Side-chain edits in a minibinder designed against a GspG domain protein

The target is a type II secretion system protein GspG C-terminal domain-containing protein from Planctomycetia.

Target sequence: MLLLLAVSPGCNKYDYVLAQTNNLRAISLACQLYHSSYGTYPEELIEPELAPFLGGDFTLLVDEWGNSVNYQVTEKGFVLSSPGPDGESGTDDDIHMTHPEPDQ

Starting binder sequence: NRLAKESEKELEKKRKTFEKGFKEEGMPEEFRDLAEDNLKLAEKLIKDLKKADDDGASEDVLKELFKRIQRIFTVLASIYVSAVIAARLKRRQ

Here is the predicted structure of the unmutated complex.
């Protein structure tokens, strides 16, 4: 199929997946610093006590596509995920980040 | 384009702020790649903004690109604060 939609030069080159992966890395580091400071992981990303580690606001908690970043505390840490462009969890465009990283 | 010039000034300010932070605040090196990745994304979008403006793109397209660039600058500010906090925690250990 030959679809020539070359009327938006350069905009198609923005790596939204890389950007959102980096956003999740930043959130992960904030949660780890929260843990270093309070002895526990935050229960929710919207806790006021987490905001200083996120730079003072909650901009990172909305993904590059406008959806909420998902967060779940686990026994050993937490899982972060972003639904991606289709806004649906559990699809092949989801971005996941687990801390601590699983063995293997 | 005024938006592109404004964004270039802010990008250079962010670069200098991060370099100072790594040199003077002891920011951990694991933050360097994260900061650099976001600085590169912003730089690429600024080039896209300039090209879109040169190509005669609508004001809505230019404003959307500018909005994306501003979001990256907000993300960079968050990364910087976390890196400073991490540096301070390491010095107290």
């Amino acid at each position: 199929m030959l679809l020539l939609l070359a009327v938006s030069p350069g905009c198609n080159k923005y790596d939204y997946v890389l950007a959102q992966t980096n956003n999740l890395r930043a959130i992960s580091l904030a949660c780890q610093l929260y843990h270093s400071s309070y002895g526990t992981y935050p229960e929710e990303l919207i806790e006021p006590e987490l905001a200083p580690f996120l730079g003072g606001d909650f901009t990172l908690l909305v993904d590059e596509w406008g959806n909420s970043v998902n967060y779940q505390v686990t026994e050993k840490g937490f899982v972060l995920s972003s639904p991606g462009p289709d806004g649906e969890s559990g699809t092949d465009d989801d971005i996941h980040m687990t801390h601590p990283e699983p063995d293997q | 384009n005024r938006l592109a010039k404004e964004s270039e000034k802010e990008l250079e300010k962010k670069r200098k702020t991060f370099e100072k932070g790594f040199k003077e605040e002891g920011m951990p090196e694991e933050f360097r790649d994260l900061a650099e990745d976001n600085l590169k994304l912003a730089e690429k979008l600024i080039k896209d903004l300039k090209k879109a403006d040169d190509d005669g793109a609508s004001e809505d397209v230019l404003k959307e690109l500018f909005k994306r660039i501003q979001r990256i600058f907000t993300v960079l500010a968050s990364i910087y604060v976390s890196a400073v906090i991490a540096a301070r925690l390491k010095r107290r250990q």

All structures and effects described here come from prediction, and no binding has been measured.

The first design, L41M in binder helix 2, is predicted to bind worse than the starting binder. Leucine rests on target A19, and methionine keeps that contact while also reaching target L18. The added reach does not help, perhaps because a flexible chain costs more to hold in place. The start remains the working design.

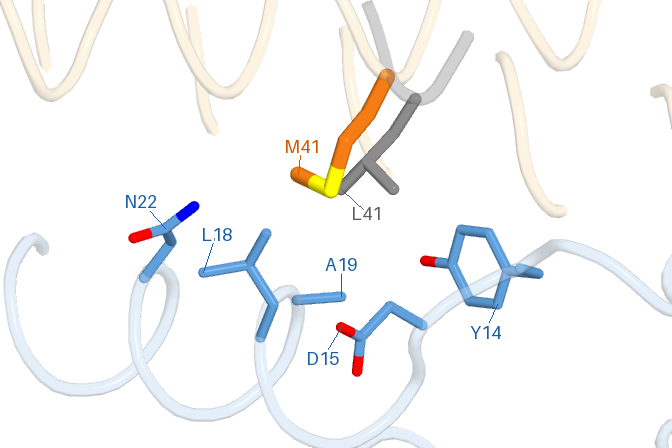
L41M beside target D15, L18 and A19, with the old side chain gray, the new one orange and target residues blue. Dashes in these pictures mark polar contacts in a single prediction; the text counts only contacts that most of the models share.

L65G, in binder helix 3, is predicted to weaken binding. Leucine lies against target C11, whereas glycine has no lasting contact with the target. Lost nonpolar surface and glycine's low helix propensity could both contribute, and the edit is dropped.

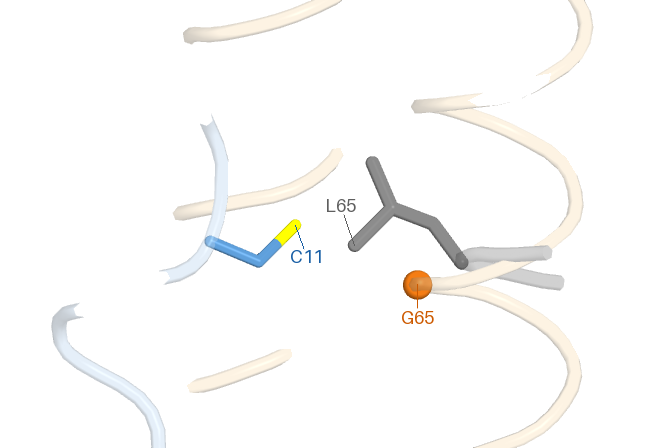
L65G near target C11.

With T74L in helix 3, the complex is predicted to be destabilized. Both side chains sit against target T59, so the contacts offer no explanation, although leucine may be less suited to this polar neighborhood. Threonine stays.

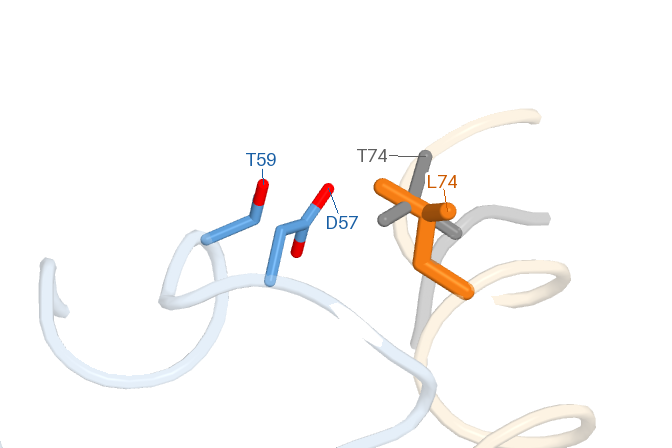
T74L beside target D57 and T59.

R92A, at the end of helix 3, is predicted to strengthen binding. Neither arginine nor alanine holds a contact with the target. Elsewhere, binder E30 meets target L29, while binder L65 and S78 lose their packing against target C11 and L54. These changes do not clearly account for the gain, which may be indirect. The R92A variant becomes the working design.

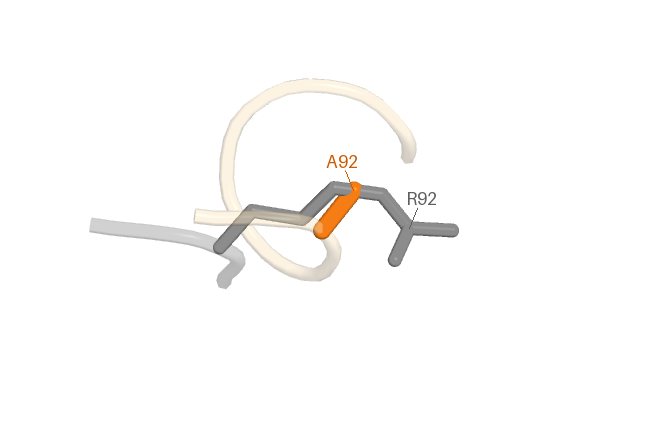
R92A, with no target residue close enough to draw.

Adding A77K in helix 3 is predicted to stabilize the complex. Alanine makes no persistent contact, and lysine only grazes target G55. In helix 2, binder N38 and L45 gain contacts with target N22 and D15, while binder E30 leaves target L29. A positive charge may suit the nearby target loop, which carries the acidic D57, but no salt bridge to it appears in this model. A77K joins the working design.

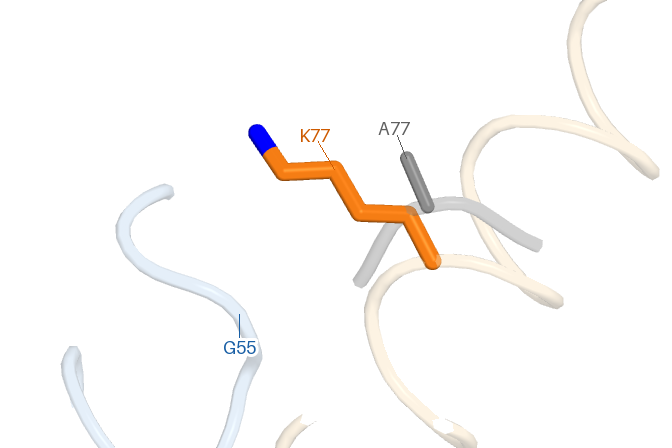
A77K near target G55.

The pair D37E/L65I is predicted to bind far worse. In helix 2, binder D37 forms a salt bridge with target R25, which the longer glutamate gives up to lie against target L18. Isoleucine at 65 loses leucine's contacts with target G10 and C11, and binder K44 and L45 no longer pack against target D15. This design cannot apportion the loss between the two edits, and neither is kept.

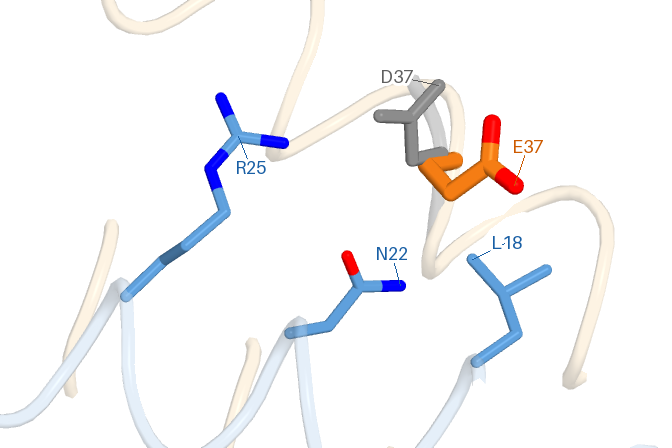
D37E among target L18, N22 and R25.

R68K in helix 3 is predicted to destabilize the complex severely. Arginine lies against target C11 and Y16, and holds target E64 through both a salt bridge and a backbone hydrogen bond. Lysine touches target Y14 and Y16 but makes neither bond, and the salt bridge between binder K44 and target D15 also disappears. Since the charge is unchanged, the site probably needs the reach and multiple hydrogen-bond donors of arginine, which is retained.

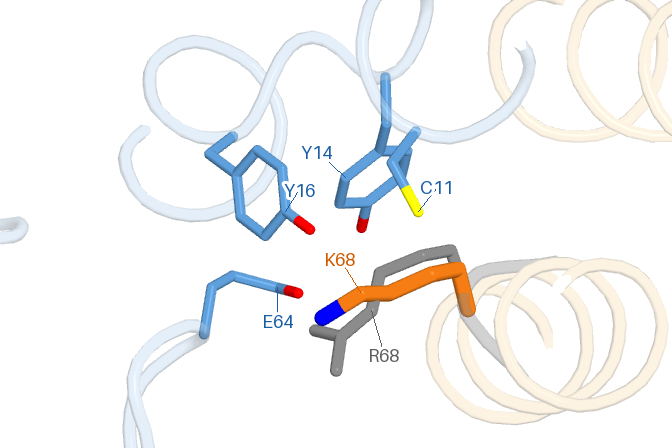
R68K with target C11, Y14, Y16 and E64.

L89M, late in helix 3, leaves predicted binding about the same. Leucine only brushes target L33, S36 and S37, while methionine settles against the two serines. Closer contact with these small polar residues at the rim appears to add little, and the edit is not adopted.

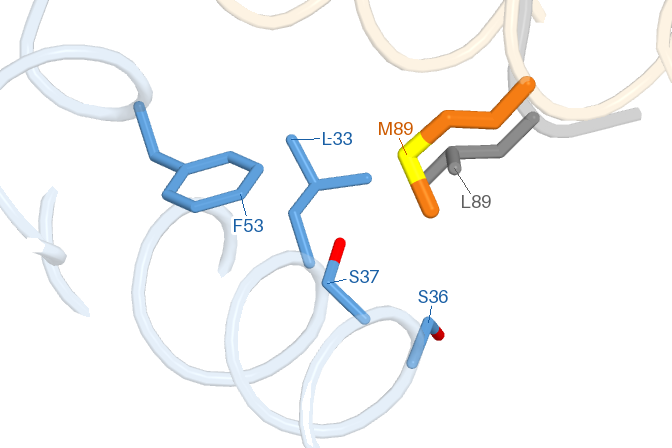
L89M near target L33, S36, S37 and F53.

Together, V75G/S78I in helix 3 are predicted to strengthen binding. Valine at 75 rests on target L60, whereas glycine makes only glancing contact with target A26 and L60. Serine at 78 touches target L54 and hydrogen bonds to its backbone; isoleucine trades that bond for contact with target A26, L54 and L60. Binder T74 also moves from target T59 to D57 and L60, and binder K77 comes against target D57.

Isoleucine plausibly fills this hydrophobic patch better, with glycine making room one turn away, but neither edit is tested alone. Both enter the working design.

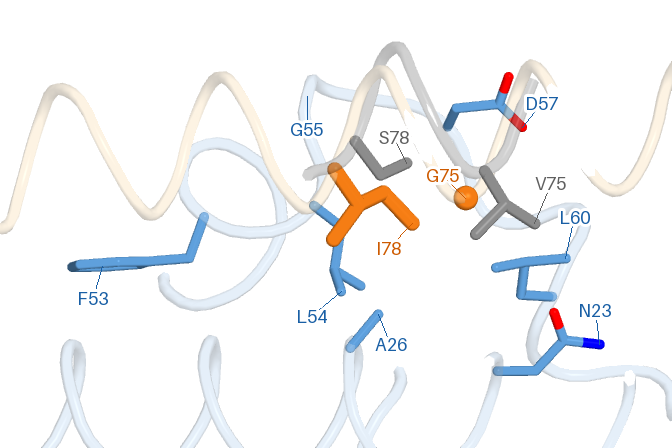
V75G/S78I facing target A26, L54, L60 and their neighbors.

K77L/I79L, also in helix 3, is predicted to weaken binding greatly. In the working design, binder K77 forms a salt bridge with target D57, while leucine merely skims target G55. Position 79 exchanges a faint contact with target A26 for one with L29. The binder shifts on the target, and helix 2 loses contacts with target A26 and D15. The missing salt bridge is a plausible cause, though I79L may share responsibility. Both edits are discarded.

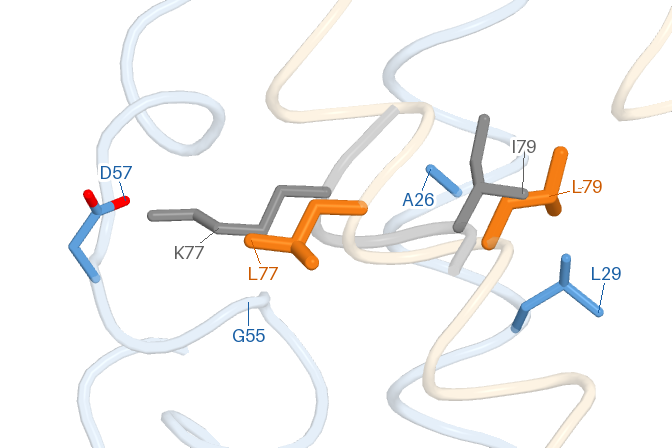
K77L/I79L with target A26, L29, G55 and D57.

D60A in helix 3 has no appreciable effect on predicted binding. Neither side chain engages the target, consistent with a position outside the interface, and the working design is unchanged.

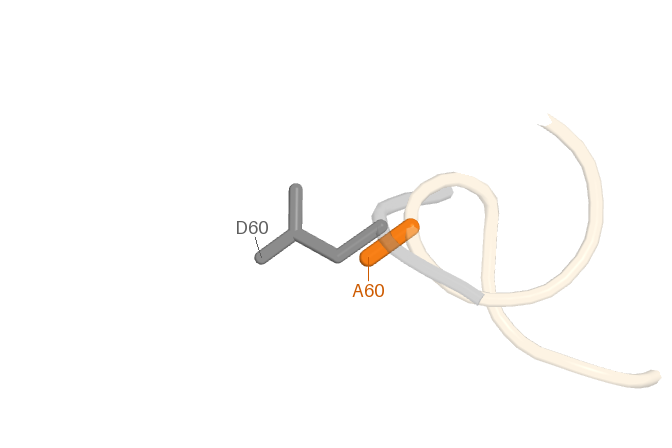
D60A, with no target residue within drawing range.

With L41F, the binder is predicted to bind about as well as before. Leucine now contacts target D15, L18 and A19, and phenylalanine keeps the latter two. Helix 3 gains contacts, including a hydrogen bond from binder T74 to target D57, while helix 2 loses contacts with target N22 and A26. The gains and losses may cancel, and leucine stays.

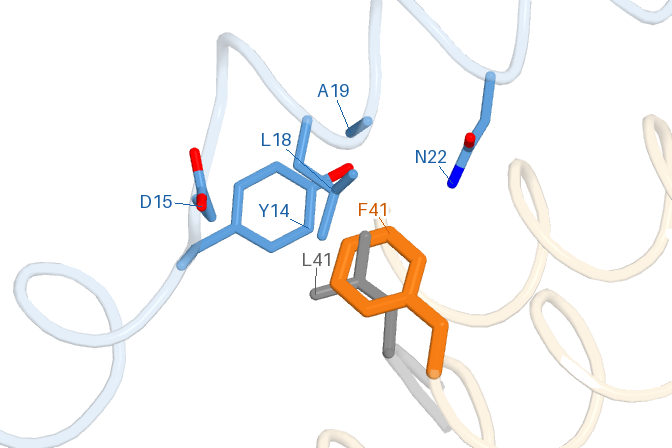
L41F beside target D15, L18, A19 and N22.

A86I in helix 3 is predicted to destabilize the complex. Both residues touch target L33, but with isoleucine the binder changes position. Binder K77 and S82 gain contacts with target G55 and L29, while binder L34 leaves target A26 and binder L45 leaves target D15 and Y16. The larger, branched side chain probably crowds a snug contact, and alanine is kept.

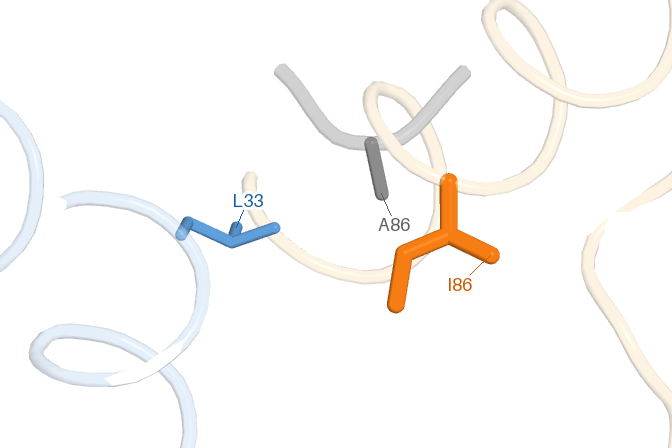
A86I against target L33.

R71E in helix 3 is predicted to bind far worse. Arginine donates hydrogen bonds to the backbone of target T59 and V62, lies against target L60 and E64, and forms a salt bridge with E64. With glutamate, the binder cannot be placed reliably on the target, so no new contacts can be assigned. Glutamate cannot donate those bonds and would likely be repelled by this acidic loop. Arginine remains.

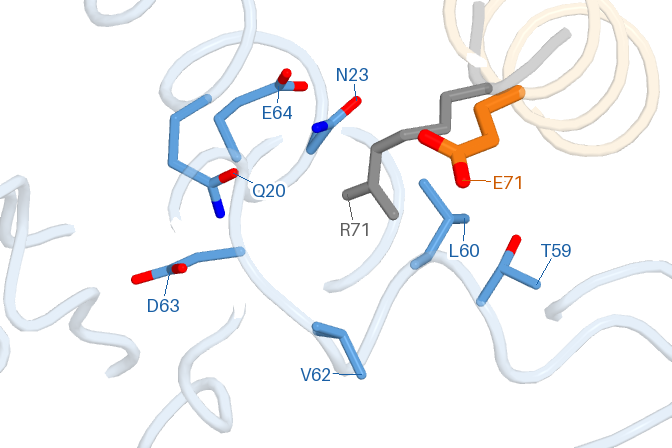
R71E with target T59, L60, V62, D63, E64 and nearby residues.

Predicted binding is essentially unchanged by F31Y in helix 2. Either ring rests on target L29, and binder T74 moves from target D57 and L60 to T59. The added hydroxyl appears tolerated but offers no advantage, so it is not carried forward.

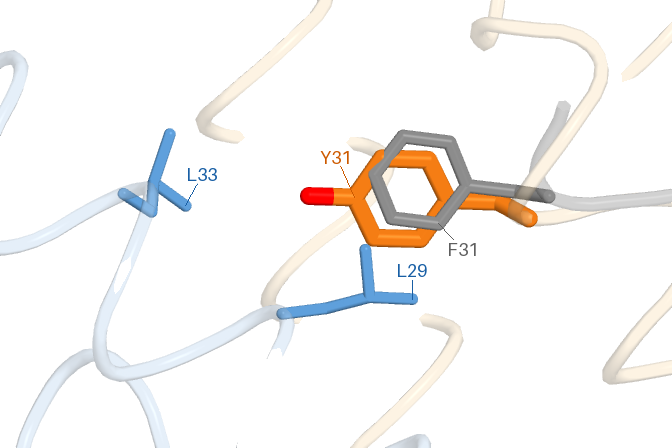
F31Y near target L29 and L33.

D37E on its own is predicted neither to strengthen nor to weaken binding appreciably. The salt bridge to target R25 is again lost, and glutamate makes only light contact with target L18 and N22. A hydrogen bond from binder S82 to the backbone of target F53 also disappears. Both bonds therefore seem dispensable in this background, though the working design keeps aspartate.

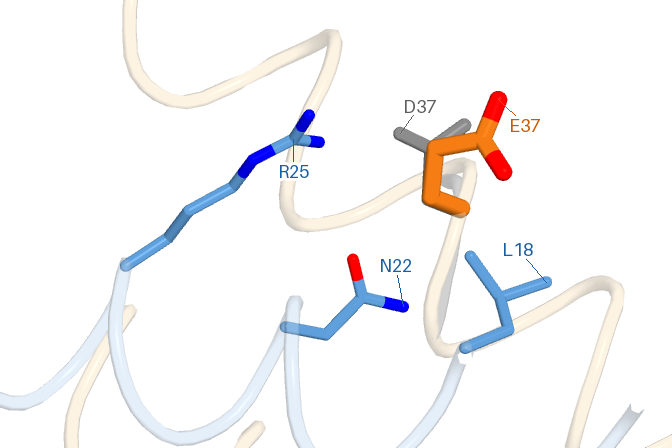
D37E alone, with target L18, N22 and R25.

L65I on its own likewise leaves the predicted stability of the complex about the same, and is not adopted. Leucine by now only grazes target Y16, whereas isoleucine lies against target G10 and C11, and binder E64 gains a hydrogen bond to target Y16. Neither single edit reproduces the large loss seen with D37E/L65I. That loss may require both, or may depend on the earlier background, which lacked V75G/S78I.

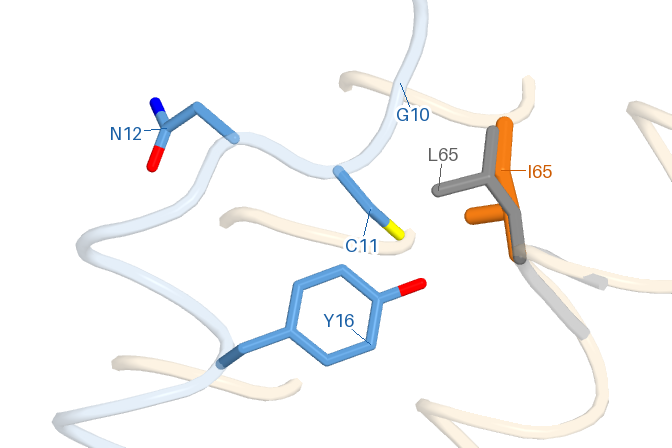
L65I among target G10, C11, N12 and Y16.

The best design overall carries V75G/A77K/S78I/R92A. It is predicted to bind far better than the start, and its interface is modelled with confidence.

Final binder sequence: NRLAKESEKELEKKRKTFEKGFKEEGMPEEFRDLAEDNLKLAEKLIKDLKKADDDGASEDVLKELFKRIQRIFTGLKIIYVSAVIAARLKRAQ

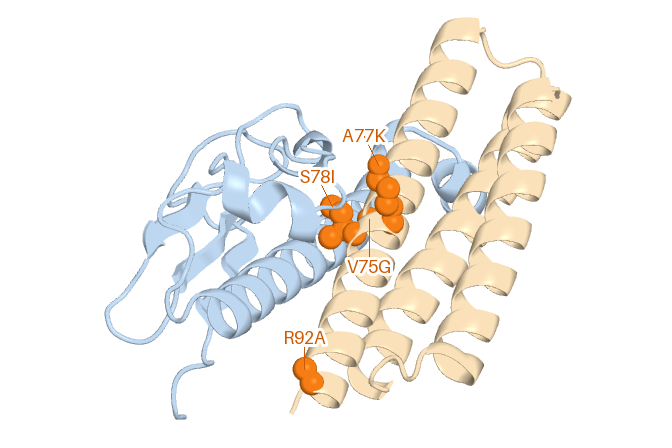
The final complex, with the target pale blue, the binder pale orange and side chains that differ from the start as orange spheres.

The predictions favor a binder that presents positive charge to the target's acidic loop and nonpolar surface to the adjacent patch. Arginines at binder positions 68 and 71 hold target E64 and the nearby backbone, and lysine at 77 pairs with target D57. Isoleucine at 78, introduced together with glycine at 75, covers target A26, L54 and L60, while binder V81 and I85 rest on target F53. Helix 2 contributes an aromatic ring at 31 against target L29, leucine at 34 against target N22, R25 and A26, leucine or phenylalanine at 41 against target L18 and A19, and lysine at 44 paired with target D15.

The predictions also favor keeping alanine at binder position 86, threonine at 74, a branched aliphatic residue at 65 and alanine over arginine at 92. They weigh most heavily against charge reversal at 71, lysine at 68, and the pairs K77L/I79L and D37E/L65I as tested, and less heavily against methionine at 41, glycine at 65, leucine at 74 and isoleucine at 86.